Side-chain replacements in a minibinder against a Bacteroidota DUF5004 protein

A phenylalanine in a loop of the target stood out at this site, flanked by other nonpolar side chains, with a pair of lysines and an arginine elsewhere on the same surface. The target was a DUF5004 domain-containing protein from Bacteroidota, possibly a single domain of it, and the binder had 71 residues. Every structure and every effect on binding below came from computation, not measurement.

Target sequence: MQKLFRAGLMMLSVSFLLTACQPDAHKELDAPRNILASLEGTWKLTKATQVDESAKAKGFPFKEIDITTLFPYTDFRITFNLNAGAPGTFTTVPGASPKIIKLTSGTWSVDNAASPKNITLTSGASTEVTTLGGYPVGASNTLKLAVARVEAATGKTVITYSYEFAKQ

Starting binder: QLLIIELDLSGESEKEASKILKELLKIAKENAEKGIFPMYKFKGPNLSDKKKKELKDKFQDYGGNPVEFTD

This is the structural model for those sequences.
């Protein structure tokens, strides 16, 4: 049983941060009811990764490439505001970064307030959807967003861009 | 599936640079239908900032994310 605690790379890295002694009762089951509050604030992009979904879907070894320095990704910032504890407005400031999110301001909403997986950004009649890759709770304080590129003929996702942000 | 298309357009007139980039955008639309999404770097096109912004938006819609214009 103890050796199972320490199996795997994920357990190892978490062990050095949280140990030593409390076996990893993963907080996803006990996640704070204020997941939306954890999203509030201004977030600066720190890492961009390209994921080859075609290879992944075929069961082949897939390729994840850190593209952070190939383009000025770290110029990008996004701000989420709450309105009385609910999703309110958002803004983006891309600077010289690629247009990770095309909209510059509007309102945001989520698919599930207690367990959000998708964020919808709305400005007038225009919408954009981004996927949460995890919650910025606890010591990590890292926001993860993902955007898919889809082959139009099949509807299949062929590339996912994964973005990590640090709170400012 | 990392594919970067880099073009040095610094020696081209505004008209020729526009023509080249419009043709590449047409190819990008065809590539998106096939699930091919290159990333783009364009050096020195003799284009206004407004035209660069318009092209950057169009490439994002069809051919890939991202586009960079450099001097």
């Amino acid at each position: 049983m103890q050796k199972l605690f320490r199996a795997g790379l994920m357990m190892l890295s978490v062990s050095f941060l949280l140990t030593a002694c409390q076996p990893d009762a993963h907080k996803e089951l006990d996640a704070p009811r204020n997941i939306l509050a954890s999203l509030e604030g201004t977030w600066k992009l720190t890492k961009a990764t390209q994921v080859d979904e075609s290879a992944k879907a075929k069961g082949f070894p897939f390729k994840e490439i850190d593209i952070t320095t190939l383009f000025p990704y770290t110029d990008f910032r996004i701000t989420f505001n709450l309105n009385a504890g609910a999703p309110g407005t958002f803004t983006t400031v891309p600077g010289a970064s690629p247009k990770i999110i095309k909209l510059t301001s509007g309102t945001w909403s989520v698919d599930n307030a207690a367990s959000p997986k998708n964020i919808t950004l709305t400005s007038g009649a225009s919408t954009e959807v981004t996927t949460l890759g995890g919650y910025p709770v606890g010591a990590s304080n890292t926001l993860k967003l993902a955007v898919a590129r889809v082959e139009a003929a099949t509807g299949k996702t062929v590339i996912t861009y994964s973005y990590e942000f640090a709170k400012q | 599936q990392l594919l970067i298309i880099e073009l040095d357009l610094s020696g081209e007139s505004e008209k020729e640079a526009s023509k080249i980039l419009k043709e590449l955008l047409k190819i990008a639309k065809e590539n998106a239908e096939k699930g091919i999404f290159p990333m783009y770097k364009f050096k020195g096109p003799n284009l206004s900032d407004k035209k660069k912004k318009e092209l950057k938006d169009k490439f994002q819609d069809y051919g890939g994310n991202p586009v960079e214009f450099t001097d």

In the starting model, the binder's Met39, Lys41, Pro66 and Glu68 surrounded that phenylalanine, target Phe71. Binder Phe37 lay against target Arg149, Val150, Val158 and Ile159, while Asp57 and Asp61 on the binder's second helix formed salt bridges with target Lys99 and Lys102. Each step made replacements in the binder and was compared with the parent, the best design up to that point.

The first step put phenylalanine in place of Leu2 and threonine in place of Val67, and the predicted effect was positive. In the binder's N-terminal loop, Phe2 kept the leucine's contact with target Ile65. Thr67, on the third strand, brushed target Phe71, and binder Pro66 gained a contact with target Tyr161. A broader nonpolar side chain may have suited Ile65, though the replacements were not separated. This design became the parent.

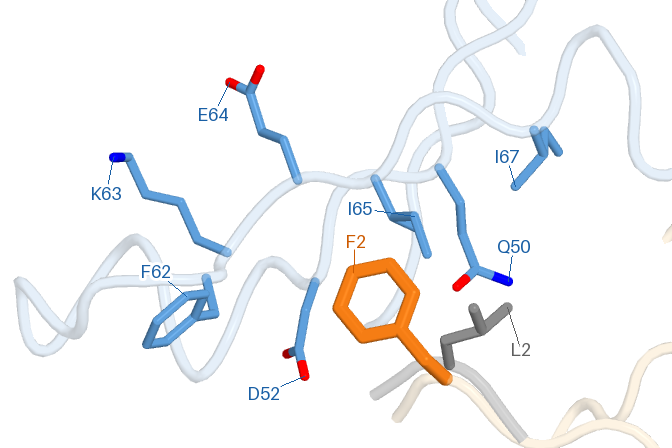
Phenylalanine in place of Leu2 near target Ile65 and Ile67, with the old side chain gray, the new one orange and target residues blue. In every panel, a dashed line is a polar contact in that particular model; the text follows the consensus of the predictions, so the two can differ.

With isoleucine in place of Phe2, tyrosine in place of Lys53, methionine in place of Gly63 and methionine in place of Thr67, the design was predicted to bind far worse. It could not be placed reliably on the target, so only the old contacts offered clues. Phe2 had rested on target Ile65, and the backbone of Gly63 had hydrogen-bonded to target Arg149. Removing Lys53's positive charge from near target Lys99 did not rescue the combination.

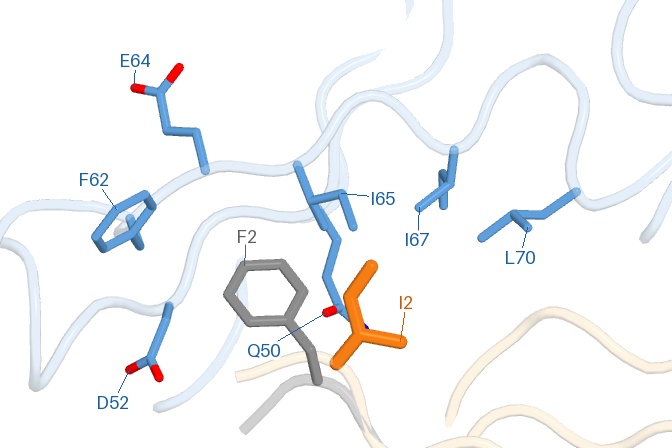
Isoleucine in place of Phe2, overlaid on the parent's pose near target Ile65, Ile67 and Leu70.

Glutamate in place of Gln1, with tyrosine in place of both Phe2 and Phe37, came out far behind in the prediction. No dependable complex emerged. Gln1 had made a backbone hydrogen bond to target Asp52, which a glutamate might repel. Both phenylalanines had met largely nonpolar surfaces, where an added hydroxyl can be costly to bury.

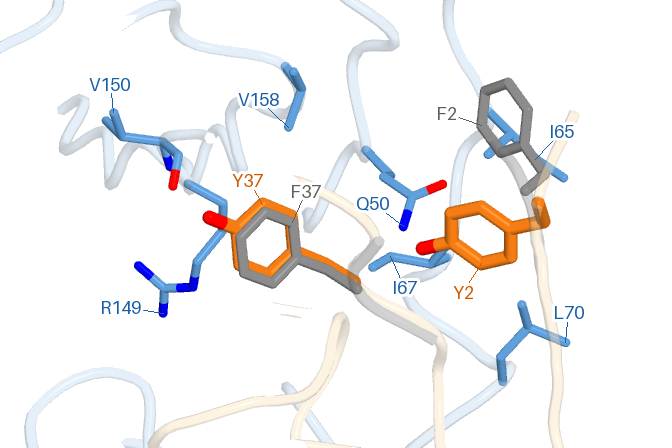
Tyrosine in place of Phe37 and Phe2, overlaid on the parent's pose with target Val150, Val158 and Ile65.

Next came arginine in place of Glu33, arginine in place of Asp57 and glutamine in place of Asn65, together predicted to be very damaging. The binder's position became uncertain. Glu33, on the first helix, and Asn65, in a loop, had only grazed the target. Asp57 had paired with target Lys99, so turning that attraction into a repulsion was the likeliest cause.

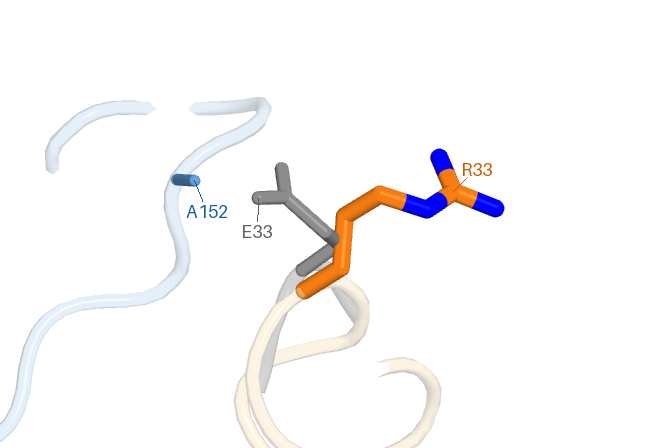
Arginine in place of Glu33, overlaid on the parent's pose beside target Ala152.

For tyrosine in place of Phe2 and serine in place of Gly64, the predicted effect was strongly negative. The model settled on no trustworthy arrangement. The tyrosine again added a polar group to the ring that had met target Ile65. Loop residue Gly64 had lightly touched target Arg149 and Tyr161, and its loss could also have mattered.

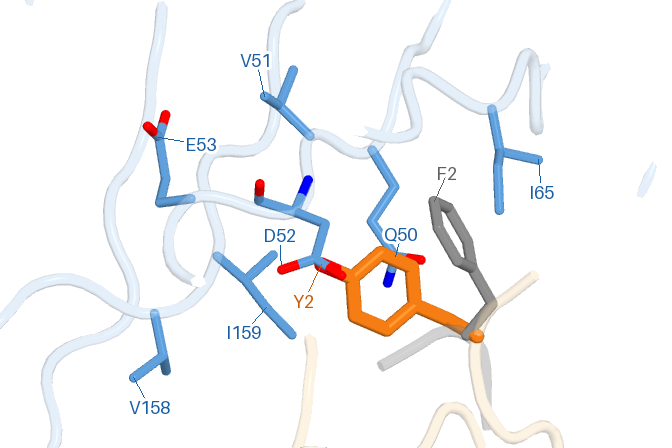
Tyrosine in place of Phe2, shown with target Asp52, Ile65 and Ile159.

A step with tyrosine in place of Phe37, alanine in place of Asp57 and alanine in place of Gly63 was predicted to be very harmful. Its binding mode was unresolved. Alanine could not keep Asp57's salt bridge to target Lys99, and the other replacements altered both residues' approach to target Arg149, which had met the Phe37 ring and the Gly63 backbone.

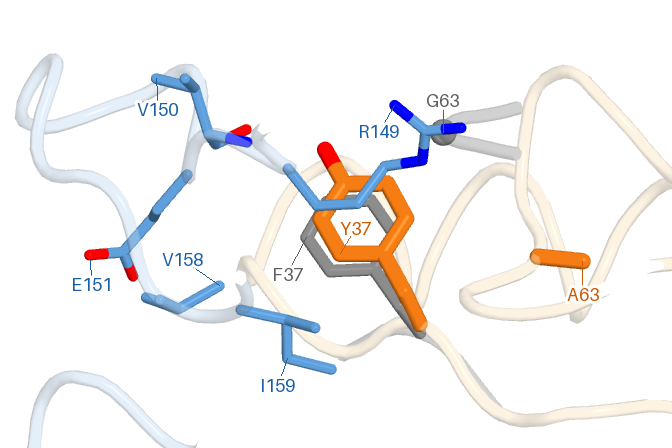
Tyrosine in place of Phe37 and alanine in place of Gly63, overlaid on the parent's pose by target Arg149 and Val150.

Tyrosine in place of Gln1, asparagine in place of Glu33, and serine in place of both Lys56 and Asp57 left the design far behind in the prediction. No credible complex was found. Lys56 had hydrogen-bonded to the backbone of target Ser97, and Asp57 had paired with target Lys99. Short, uncharged serines probably could do neither job, while Gln1's site beside target Asp52 had to take a bulky ring.

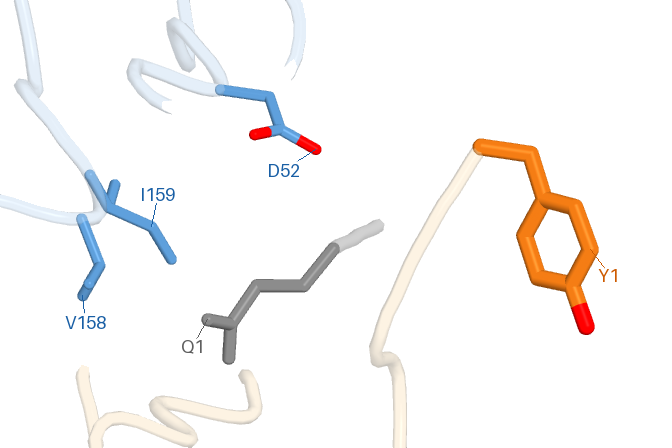
Tyrosine in place of Gln1, overlaid on the parent's pose near target Asp52 and Ile159.

The design with arginine in place of Tyr40, tyrosine in place of Asp61 and alanine in place of Pro66 was predicted to bind much worse. Its placement was unreliable. Tyr40 had only skimmed target Phe71, but Asp61 had supplied the salt bridge to target Lys102, and Pro66 had nestled among target Phe71, Pro98 and Tyr161. Alanine offered less nonpolar surface and less backbone rigidity than proline.

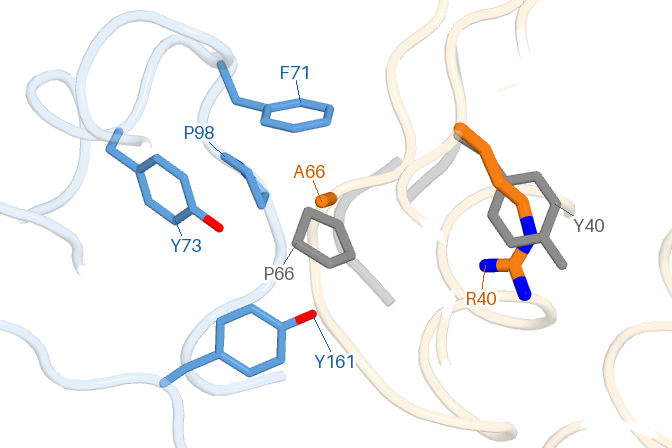
Alanine in place of Pro66 and arginine in place of Tyr40, overlaid on the parent's pose with target Phe71, Pro98 and Tyr161.

Alanine in place of Gln1, arginine in place of Glu33 and isoleucine in place of Phe37 had a strongly negative predicted effect. The interface could not be modelled with confidence. Isoleucine kept position 37 nonpolar, but its branched shape may not have covered the patch from target Arg149 to Ile159 as the flat ring had.

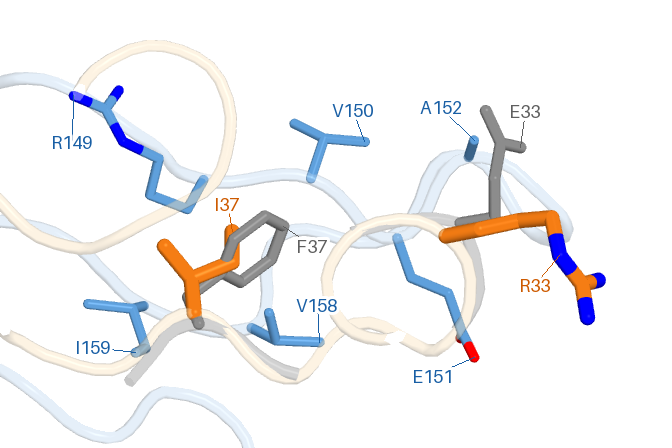
Isoleucine in place of Phe37 and arginine in place of Glu33, overlaid on the parent's pose near target Val150, Ala152 and Val158.

Glutamine in place of Glu33, methionine in place of Phe37 and aspartate in place of Gly63 were predicted to be very damaging as a set. Again no clear binding mode appeared. Flexible methionine may have substituted poorly for the ring against target Val150 and Val158, although Gly63's backbone bond to target Arg149 was also at stake.

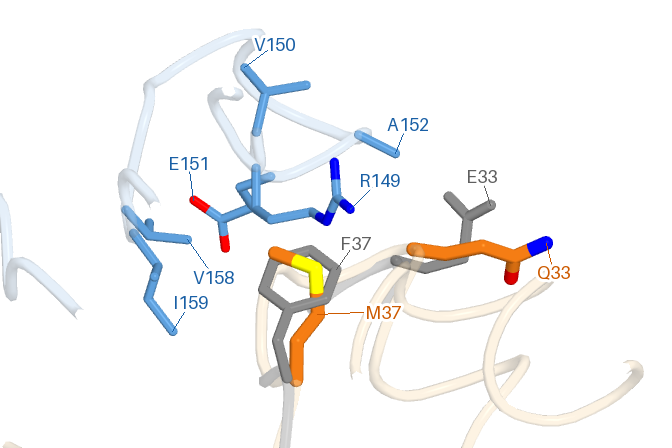
Methionine in place of Phe37 and glutamine in place of Glu33, shown with target Arg149, Val150 and Ala152.

Threonine in place of Glu16, lysine in place of Glu33, aspartate in place of Gly63 and valine in place of Phe69 came out ahead in the prediction. The contacts did not explain why. Positions 16 and 69 made no lasting contact, Asp63 lacked the glycine's bond to target Arg149, and Phe37 lost target Ile159. Lys33 only grazed target Glu151 and Ala153, though a positive charge might have suited that glutamate. Asp63 alone was evidently not enough to explain the previous step's result. All four replacements were carried forward.

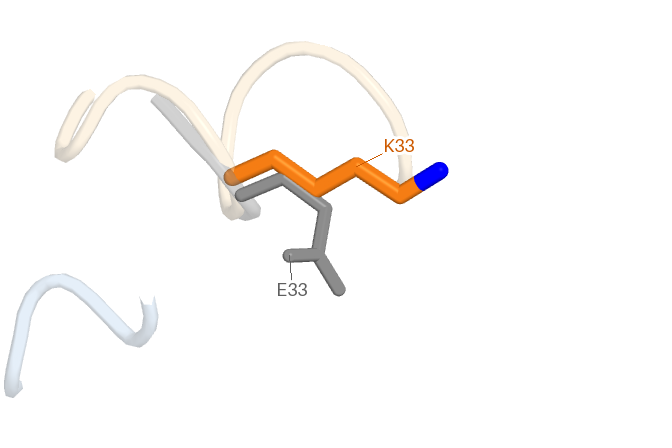
Lysine in place of Glu33, with the old binder overlaid on the new pose and no target residue near enough to draw.

Phenylalanine in place of Tyr40, aspartate in place of Gln60 and asparagine in place of Tyr62 were predicted to be advantageous. On the second helix, Asp60 kept the glutamine's contacts with target Pro98 and Lys99, including the hydrogen bond to the lysine's backbone, and its negative charge plausibly suited that lysine. Phe40 still skimmed target Phe71, while Asn62 gave up a faint contact with target Lys102. Binder Asp57 settled against target Lys99, and Lys56 lost a hydrogen bond to the backbone of target Ala96. This became the new parent.

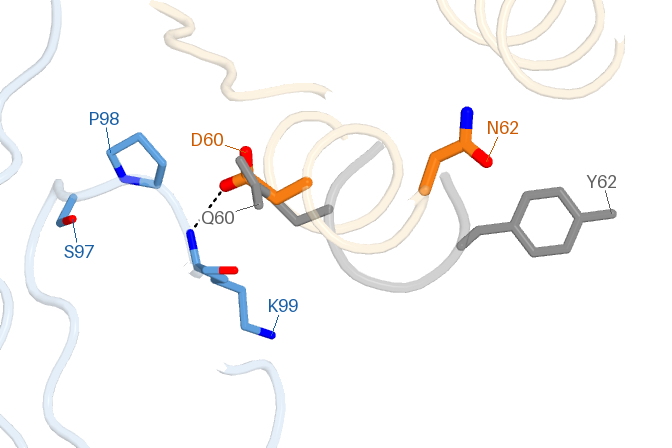
Aspartate in place of Gln60 and asparagine in place of Tyr62, shown with target Ser97, Pro98 and Lys99.

With leucine in place of Lys41, alanine in place of Lys58 and leucine in place of Gly64, the prediction put the design far behind. The binder had no well-defined position. Lys58 had made no lasting contact and Gly64 only light ones. Lys41, on the second strand, had both leaned on target Phe71 and hydrogen-bonded to the backbone of target Leu70, a bond no leucine side chain could make.

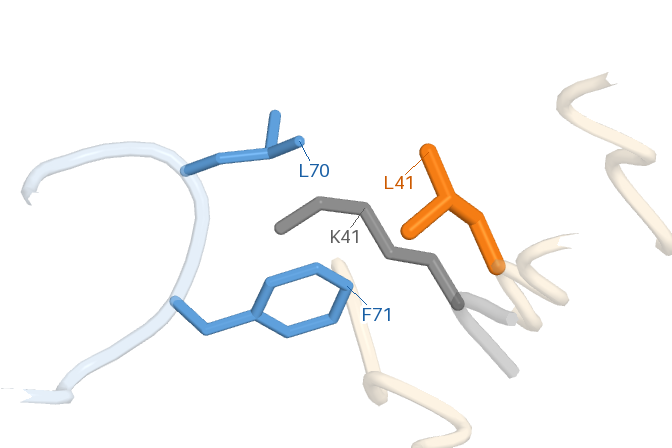
Leucine in place of Lys41, overlaid on the parent's pose beside target Leu70 and Phe71.

Tyrosine in place of Phe2, serine in place of Ile4, glutamine in place of Phe37 and glutamate in place of Asp60 were predicted to be very harmful. No convincing complex resulted. Polar groups were introduced where Phe2 had met target Ile65 and Leu70 and where Phe37 had met target Val150 and Val158, probably weakening both patches. Ile4 had no regular target contact, and Glu60 lengthened the side chain facing target Lys99.

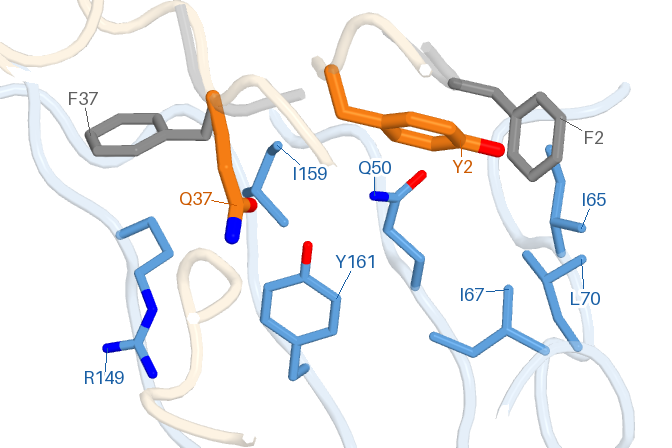
Glutamine in place of Phe37 and tyrosine in place of Phe2, overlaid on the parent's pose with target Ile65, Leu70 and Arg149.

Leucine in place of Gly64, glycine in place of Asn65 and asparagine in place of Asp71 gave a design predicted to bind far better. Leu64 made a backbone hydrogen bond to target Arg149, Gly65 brushed target Tyr161, and Asn71 stayed clear. Elsewhere, Lys33 gained a backbone-to-backbone hydrogen bond with target Ala152, Met39 reached target Ile67, and Pro66 reached target Tyr73. Asp57 lost its close fit against target Lys99, and Asp61 lost contacts with target Lys102, which was now paired with Asp63. Leu64 had also appeared in a much poorer design, so context mattered, and moving the glycine one position along may have let the loop reseat itself. These replacements were kept.

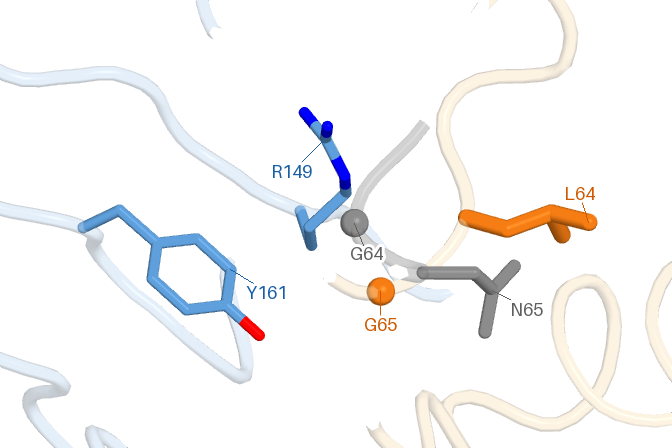
Leucine in place of Gly64 and glycine in place of Asn65, beside target Arg149 and Tyr161.

The predicted effect of glycine in place of Ala32, tyrosine in place of Phe37 and lysine in place of Glu68 was negative. Tyr37 kept the ring's contacts and added a hydrogen bond to the backbone of target Val150, so its hydroxyl could find a partner after all. Gly32 still grazed target Val150 and Lys68 still lay on target Phe71, but Leu64 lost its bond to target Arg149. That loss, or a first helix loosened by glycine, may have outweighed the new bond.

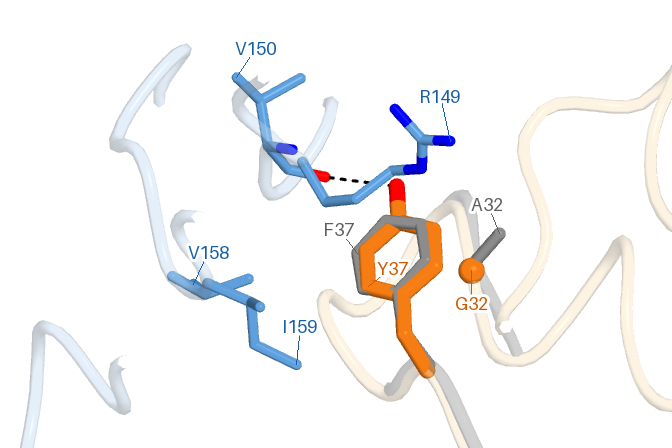
Tyrosine in place of Phe37 and glycine in place of Ala32, shown with target Arg149, Val150 and Val158.

Glutamate in place of Asp60, glycine in place of Asp63 and valine in place of Leu64 came out behind in the prediction. Glu60 kept the bond to target Lys99's backbone but shifted its packing to target Pro98. Gly63 lost the salt bridge to target Lys102, and neither it nor Val64 kept a backbone bond to target Arg149. Lys33's bond to target Ala152 and Pro66's contact with target Tyr73 also vanished, despite a restored backbone bond from Asp61 to target Lys102. The loop appeared to have lost its seating.

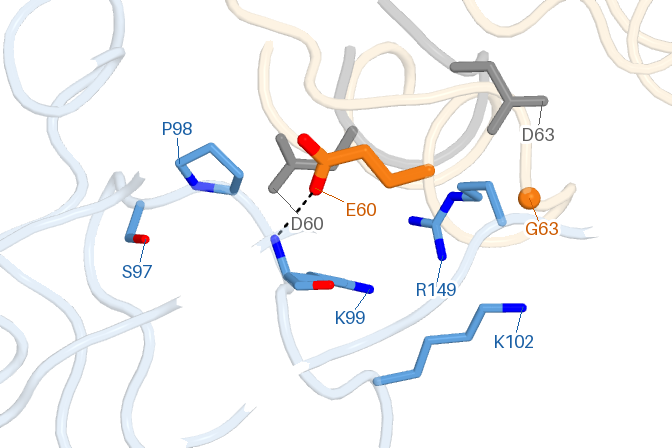
Glutamate in place of Asp60 and glycine in place of Asp63, shown with target Lys99, Lys102 and Arg149.

Leucine in place of Gln1, phenylalanine in place of Leu64 and lysine in place of Pro66 were predicted to be very damaging. The variant had no dependable placement. Gln1 had engaged target Asp52 and Ile159, and Leu64 target Arg149. Pro66 had sat among target Phe71, Tyr73, Pro98 and Tyr161, a ring-lined hollow that seemed ill suited to a long, charged lysine.

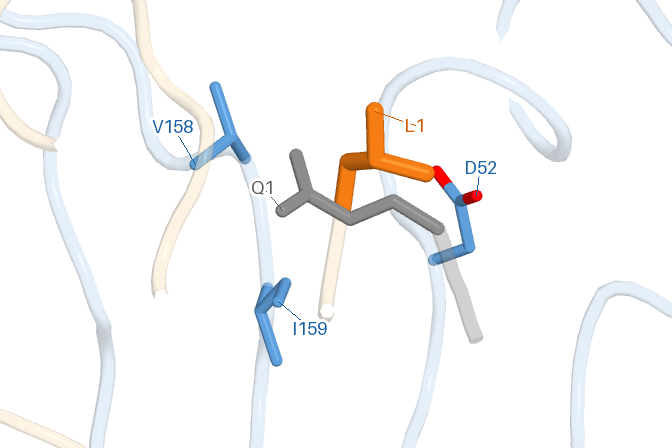
Leucine in place of Gln1, overlaid on the parent's pose near target Asp52, Val158 and Ile159.

The best design overall came from the step that introduced Leu64, Gly65 and Asn71, and it also carried Phe2, Thr16, Lys33, Phe40, Asp60, Asn62, Asp63, Thr67 and Val69. It was predicted to bind far better than the start, with a confidently modelled interface.

Final binder: QFLIIELDLSGESEKTASKILKELLKIAKENAKKGIFPMFKFKGPNLSDKKKKELKDKFDDNDLGPTEVTN

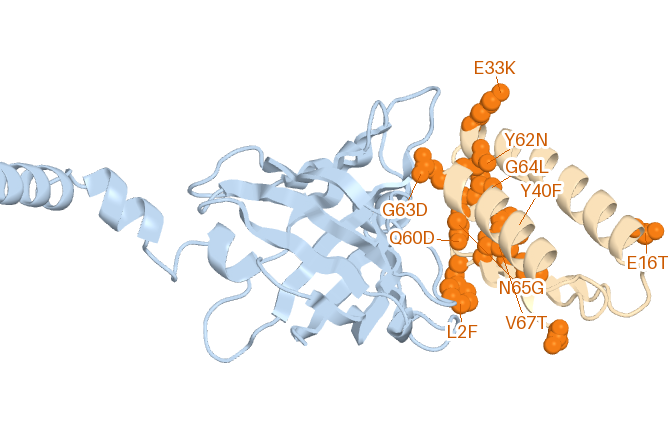
The whole final complex, with the target pale blue, the binder pale orange and side chains that differ from the start as orange spheres.

Because replacements always came in groups, preferences at single positions remained inferences. The predictions favored nonpolar cover around target Phe71, from binder Met39 and the compact ring of Pro66, alongside Glu68 and a Lys41 able to bond to the backbone of target Leu70. They favored phenylalanine at binder position 2, against target Ile65 and Leu70, and at position 37, against target Arg149, Val150 and Val158. Near target Lys99 and Lys102 they favored aspartates, at binder positions 60, 61 and 63, with Lys56 reaching the backbone of target Ser97. The Asp63, Leu64 and Gly65 loop presented backbone hydrogen bonds to target Arg149, while the backbones of Gln1 and Lys33 held target Asp52 and Ala152.

The predictions argued against tyrosine or isoleucine at binder position 2, glutamate at 60, and valine or phenylalanine at 64. Every design that replaced the binder's Gln1, Phe37, Lys41, Asp57, Asp61 or Pro66 also came out behind, so the predictions favored leaving those residues in place.